Q: The starting design is a 66-residue minibinder against the molybdopterin synthase sulfur carrier subunit from Synechococcales.

Target: MAVSADLPSQVQVRLFAGLREAMGWSEQLVELAPAADATPHQLWRQLGLQPAHPPAGVRVAINQQFATWDASLAAGDELAFLPPISGG

Starting design: SEIERRYWEIFKKELEKYAELFESEPLLDYAFYMFKLYMKAAKSEKEFRKAVKEFFNEVEESERNR

In silico complex, binder last:
């Protein structure tokens, strides 16, 4: 019997630098949308990060490994958005 | 580990060149996060040094374009 089978599909999102400052938080559990493709790009839009199209200088990491913007996210993953360090 | 300490010394040496930029900012936690990413990603010390240099070159270019 899997008692925890109904846990919500969530990822831990980490923000740094200007993204952290703009949003006012550094870590948050974010529920995955029921859409078929949970990706860093989808979560960027879901969270309302600006600009709506991620700037070329922002990288992503999943579970502390560099990843692509279209990589698949699973429940329990950590996703970090890694902006450039630009003039502080 | 000794490898982790060695890579930390390499990263710290570059970070110290920009100490004033990081002194009054909460950016040190970000720098540590990036250090861990580069340490895991690099297949050799040469690759690690290259990644670190590229990261801090972006800092330098941002300051020049300010």
């Amino acid at each position: 019997m899997a008692v925890s089978a109904d846990l919500p599909s969530q990822v831990q999102v980490r923000l740094f630098a200007g993204l952290r400052e703009a949003m006012g938080w550094s870590e948050q559990l974010v529920e995955l949308a029921p859409a078929a493709d949970a990706t860093p790009h989808q979560l960027w839009r879901q969270l309302g990060l600006q600009p709506a199209h991620p700037p070329a200088g922002v990288r992503v990491a999943i579970n502390q490994q560099f990843a692509t913007w279209d990589a698949s996210l699973a429940a329990g993953d950590e996703l970090a958005f890694l902006p450039p360090i630009s003039g502080g | 580990s000794e490898i982790e300490r060695r890579y930390w010394e390499i990263f710290k040496k570059e970070l110290e060149k920009y100490a004033e930029l990081f002194e009054s900012e909460p950016l040190l936690d970000y720098a540590f996060y990036m250090f861990k990413l580069y340490m895991k990603a690099a297949k050799s010390e040469k690759e690690f040094r290259k990644a670190v240099k590229e990261f801090f070159n972006e800092v330098e270019e941002s300051e020049r374009n300010r």

How does it sit?

A: The binder's second helix lies across target strands and loops, presenting Tyr30, Tyr33, Met34 and Leu37. Its Phe22, from the first helix, and Phe55 and Val59, from the third, gather around target Ile85. All structures and binding outcomes here are predicted, not measured.

Q: What does the first round, proline in place of binder Phe55, do?

A: Phe55 rests against target Ile85, and without it predicted binding is weaker. Proline hardly reaches Ile85, and binder Val59 loses that contact, though Phe56 picks it up. Lost bulk and a disturbed helix may both contribute.

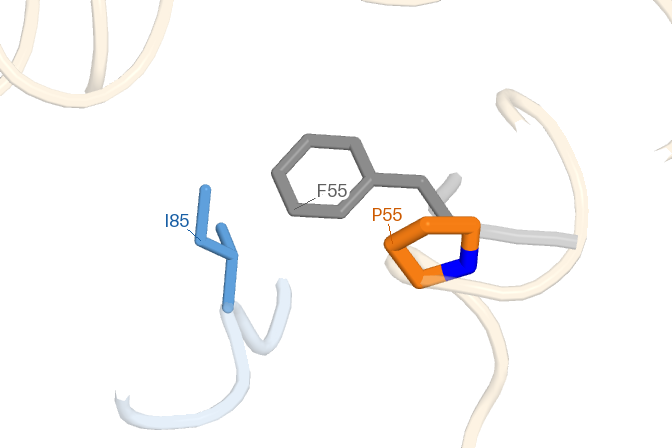
Proline in place of Phe55 by target Ile85, with the old side chain gray, the new orange and the target blue. Here and below, any dashes link polar atoms that lie close in one sampled model; the text counts only contacts that most of the models share.

Q: What about glutamine in place of Leu37?

A: Leu37 nestles among target Ala61, Gln64, Gln65, Phe66 and Leu82. The edit is predicted to be strongly deleterious, and no reliable complex emerges. A polar amide probably suits this largely greasy patch poorly.

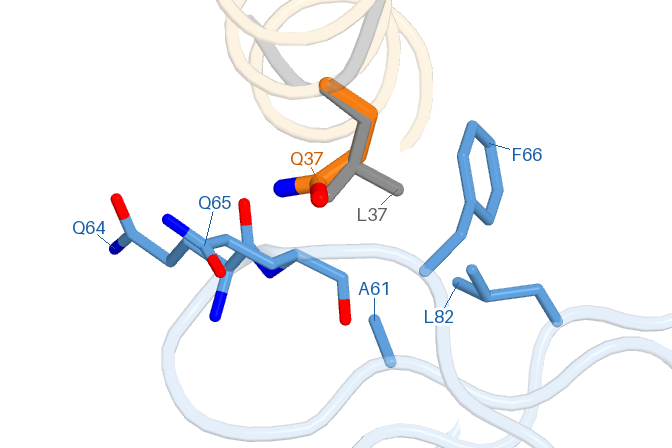
Glutamine in place of Leu37, with target Ala61, Phe66 and Leu82.

Q: And valine in place of Tyr30?

A: Tyr30 touches target Phe16, Ala17, Leu82, Pro83 and Ile85, and hydrogen-bonds to the Pro83 backbone. The edit is predicted to be neutral and is not kept. Valine retains Phe16 and Ile85, while binder Leu21 reaches Ile85 and binder Pro26 reaches Ala17. This nonpolar contact may offset the losses.

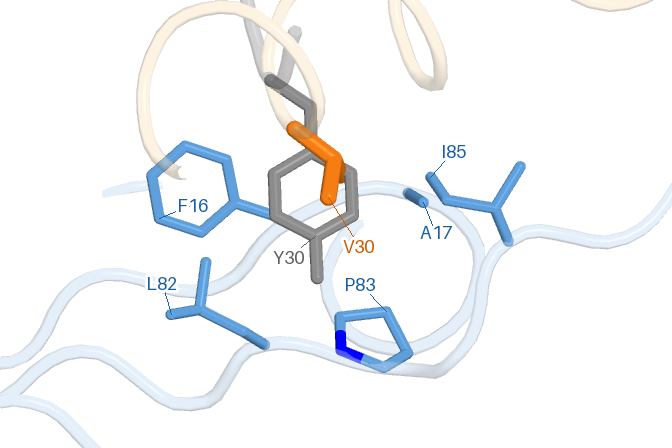
Valine in place of Tyr30, with target Phe16, Pro83 and Ile85.

Q: How does proline in place of Met34 fare?

A: Met34 lies against target Phe66 and Leu82. Predicted binding is far weaker, with no dependable placement of the binder. Proline lacks a backbone amide hydrogen and likely distorts the second helix.

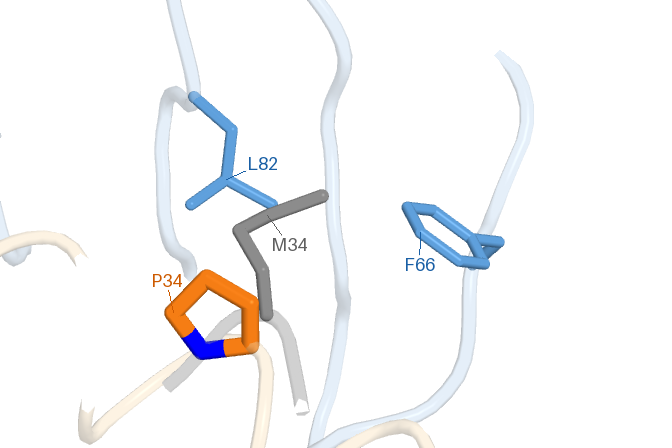
Proline in place of Met34, with target Phe66 and Leu82.

Q: And leucine in place of Glu58?

A: Glu58, on the third helix, only grazes target Pro84 and Ile85. Predicted binding is about the same. Leucine meets Ile85 while binder Phe22 loses it, perhaps an even trade.

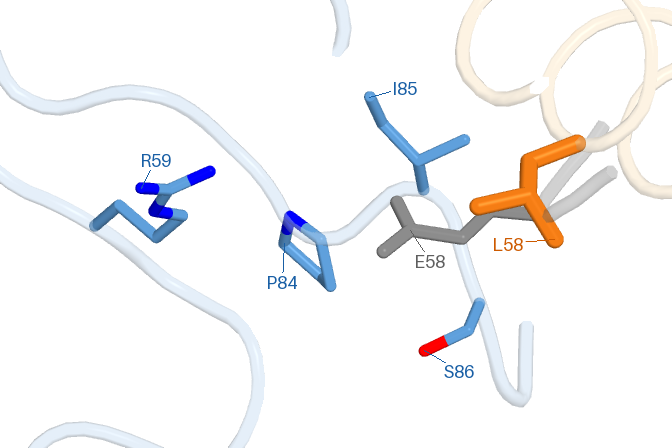
Leucine in place of Glu58, with target Pro84 and Ile85.

Q: What happens with lysine in place of Tyr30?

A: This removes the ring touching target Phe16 and the loop around Pro83, and is predicted to diminish binding. The binder's position becomes uncertain, plausibly because a charge is costly to bury against nonpolar residues.

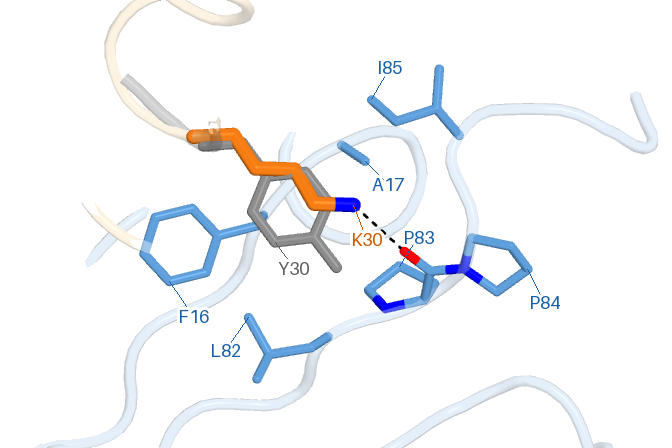
Lysine in place of Tyr30, with target Phe16, Pro83 and Ile85.

Q: And valine in place of Met34?

A: Replacing the methionine beside target Phe66 and Leu82 is predicted to be neutral this time. Valine makes no lasting target contact, suggesting that proline's problem lies in the backbone rather than in lost packing.

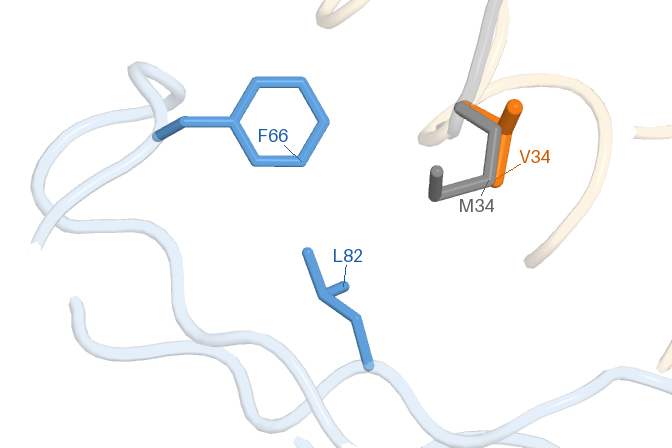
Valine in place of Met34, with target Phe66 and Leu82.

Q: What about glutamate in place of Tyr33?

A: Tyr33 contacts target Arg14, Phe16, Gln64, Ala80 and Leu82, and hydrogen-bonds to Glu78. The edit is predicted to diminish binding sharply, leaving no trustworthy pose. Likely causes are the missing ring and a negative charge near Glu78.

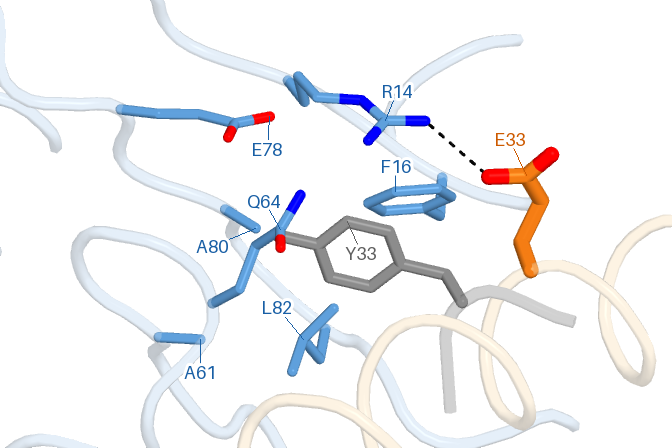
Glutamate in place of Tyr33, with target Arg14, Phe16 and Glu78.

Q: And tryptophan in place of Tyr33?

A: The tyrosine spans that same patch and bonds to target Glu78. With tryptophan, predicted binding is weaker. The larger ring touches the same residues but lacks the hydrogen bond, so tyrosine's hydroxyl or its closer fit may matter.

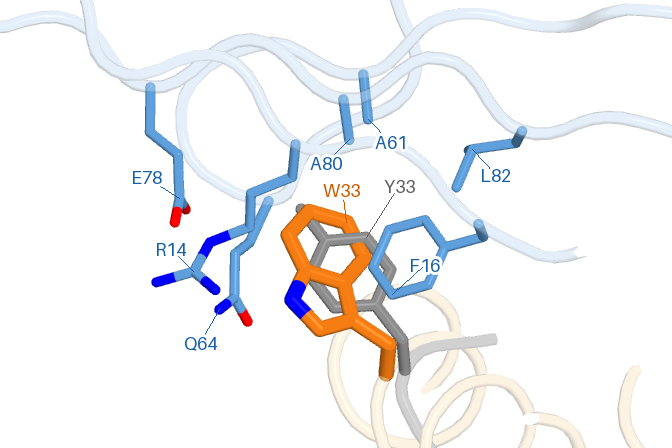
Tryptophan in place of Tyr33, with target Arg14, Phe16 and Glu78.

Q: What does alanine in place of Glu63 do?

A: Glu63, late in the third helix, just brushes target Gly87. Predicted binding is essentially unchanged. Alanine has no consistent partner, as might be expected at the interface's edge.

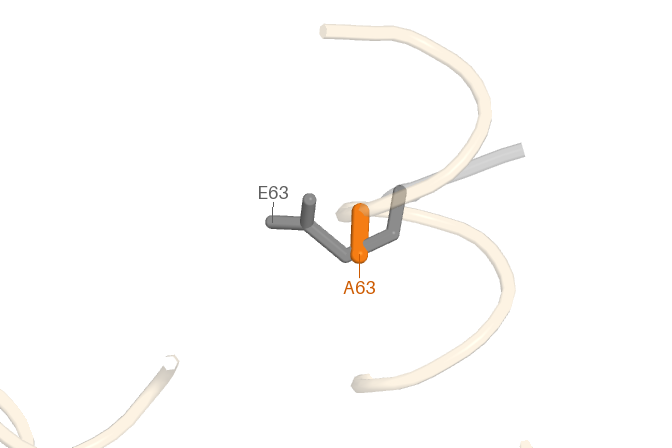
Alanine in place of Glu63, with the old binder laid onto the new pose and no target residue near enough to draw.

Q: And lysine in place of Pro26?

A: Pro26, early in the second helix, is scarcely in contact with target Arg20. The edit is predicted to be neutral. Lysine lies against Arg20, where repulsion between like charges may cancel the added packing.

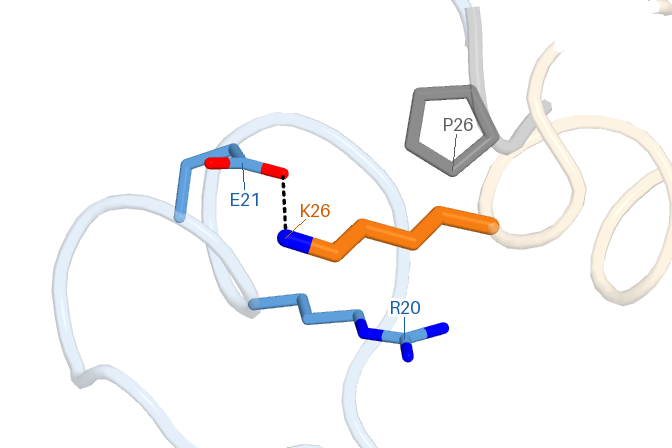
Lysine in place of Pro26, with target Arg20 and Glu21.

Q: How about valine in place of Glu58?

A: The glutamate skims target Pro84 and Ile85, and replacing it leaves predicted binding much as before. Valine settles against Pro84, apparently to little effect. The start remains the best design so far.

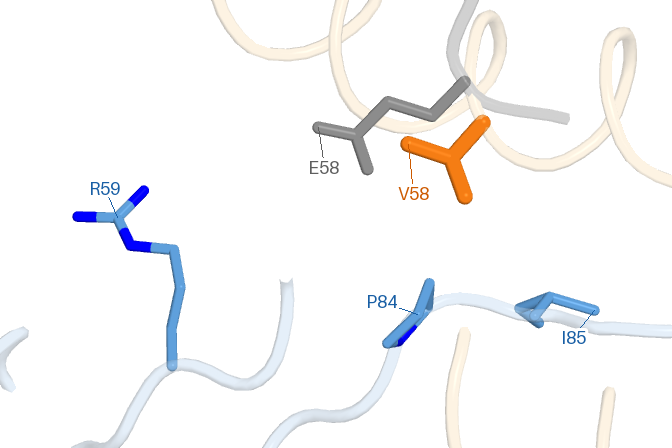
Valine in place of Glu58, with target Arg59, Pro84 and Ile85.

Q: And alanine in place of Ser62?

A: Ser62, on the third helix, touches target Ser86 and hydrogen-bonds to the Gly87 backbone. Predicted binding is stronger, so this becomes the best design so far and Ala62 carries forward. Alanine keeps the Ser86 contact without the bond. The contacts do not explain the gain, though alanine's preference for helices might.

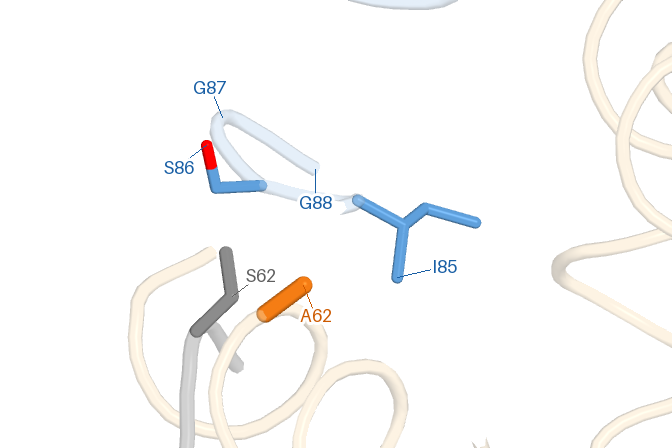
Alanine in place of Ser62 near target Ser86 and Gly87, with the old binder laid onto the new pose.

Q: On that design, what does glycine in place of Tyr30 do?

A: Tyr30 still covers target Phe16, Ala17, Leu82, Pro83 and Ile85. The edit is predicted to be deleterious. Glycine hardly reaches Phe16 and Ile85, and new bonds from binder Tyr38 and Glu58 to target Arg59 do not make up for it. Unlike valine, glycine offers no nonpolar side chain, and it may also loosen the helix.

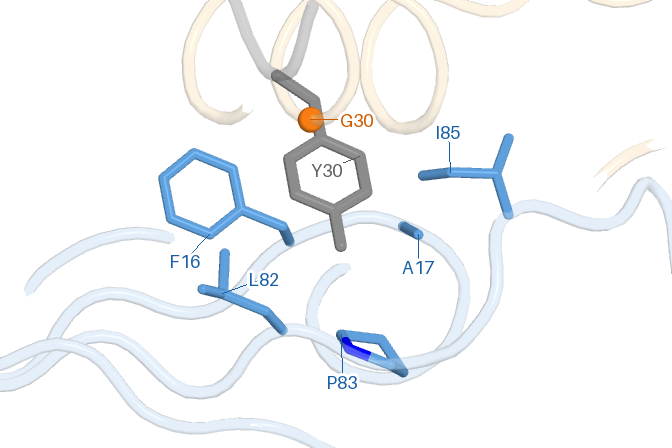
Glycine in place of Tyr30, with target Phe16, Pro83 and Ile85.

Q: And glutamate in place of Tyr33, now alongside Ala62?

A: Here Tyr33 rests on target Arg14, Phe16, Gln64, Ala80 and Leu82. Predicted binding is again far weaker. No convincing complex forms, probably because a short, charged side chain cannot replace the ring's packing.

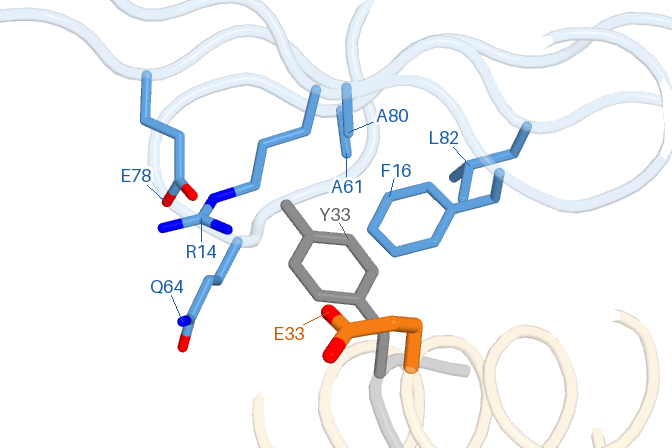
Glutamate in place of Tyr33, with target Arg14, Phe16 and Leu82.

Q: What about leucine in place of Phe55?

A: Phe55 leans on target Ile85, and the edit is predicted to diminish binding. Leucine still touches Ile85, while binder Glu58 loses target Pro84. Since leucine suits helices, the ring's size or shape seems to count.

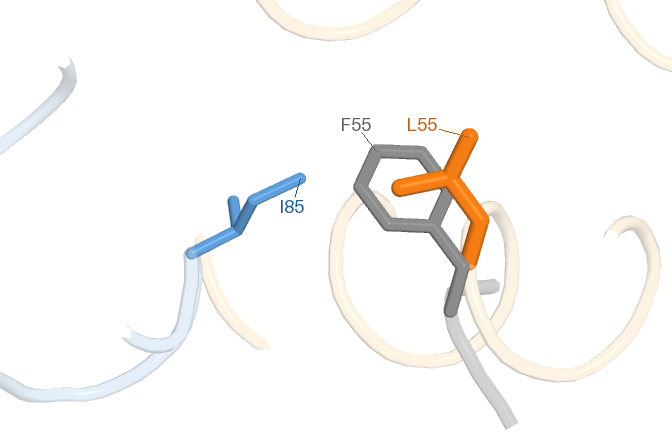
Leucine in place of Phe55, with target Ile85.

Q: And the round with phenylalanine in place of Leu21?

A: Leu21, on the first helix, has no regular contact with the target. The edit is predicted to boost binding over the best design so far, and is kept. Phenylalanine reaches target Ile85, likely extending the hydrophobic cluster around it.

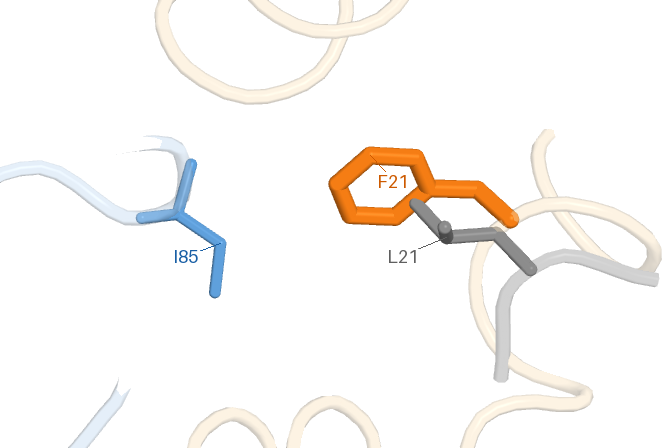
Phenylalanine in place of Leu21, with target Ile85.

Q: Which design is best overall?

A: The one with alanine in place of Ser62 and phenylalanine in place of Leu21. Its predicted binding is far stronger than the start's, and its interface is modelled with confidence.

Final design: SEIERRYWEIFKKELEKYAEFFESEPLLDYAFYMFKLYMKAAKSEKEFRKAVKEFFNEVEEAERNR

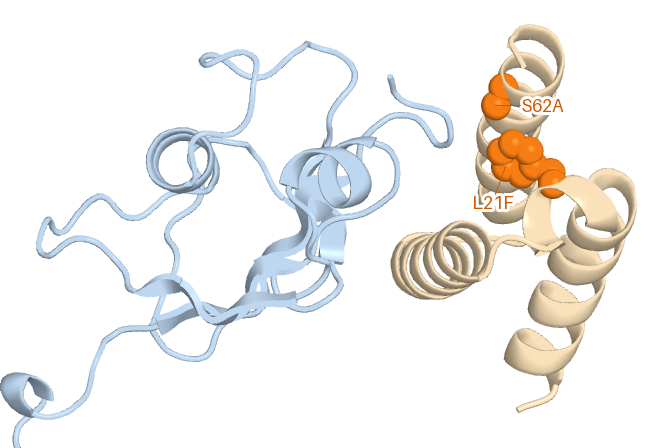
The final complex, with the target pale blue, the binder pale orange, and binder Phe21 and Ala62 as orange spheres.

Q: What does this target want from a binder?

A: The predictions favor an unbroken second helix carrying Tyr33 against target Phe16 and Glu78, and Leu37 against target Phe66 and Leu82. Binder position 30 needs nonpolar bulk, from either tyrosine or valine, while position 34 accepts methionine or valine. Around target Ile85 they favor phenylalanine over leucine at binder positions 21 and 55, with alanine nearby at 62. The edits at 26, 58 and 63 make little difference.

On the binder, they argue against proline at 34 or 55, lysine or glycine at 30, glutamate or tryptophan at 33, and glutamine at 37.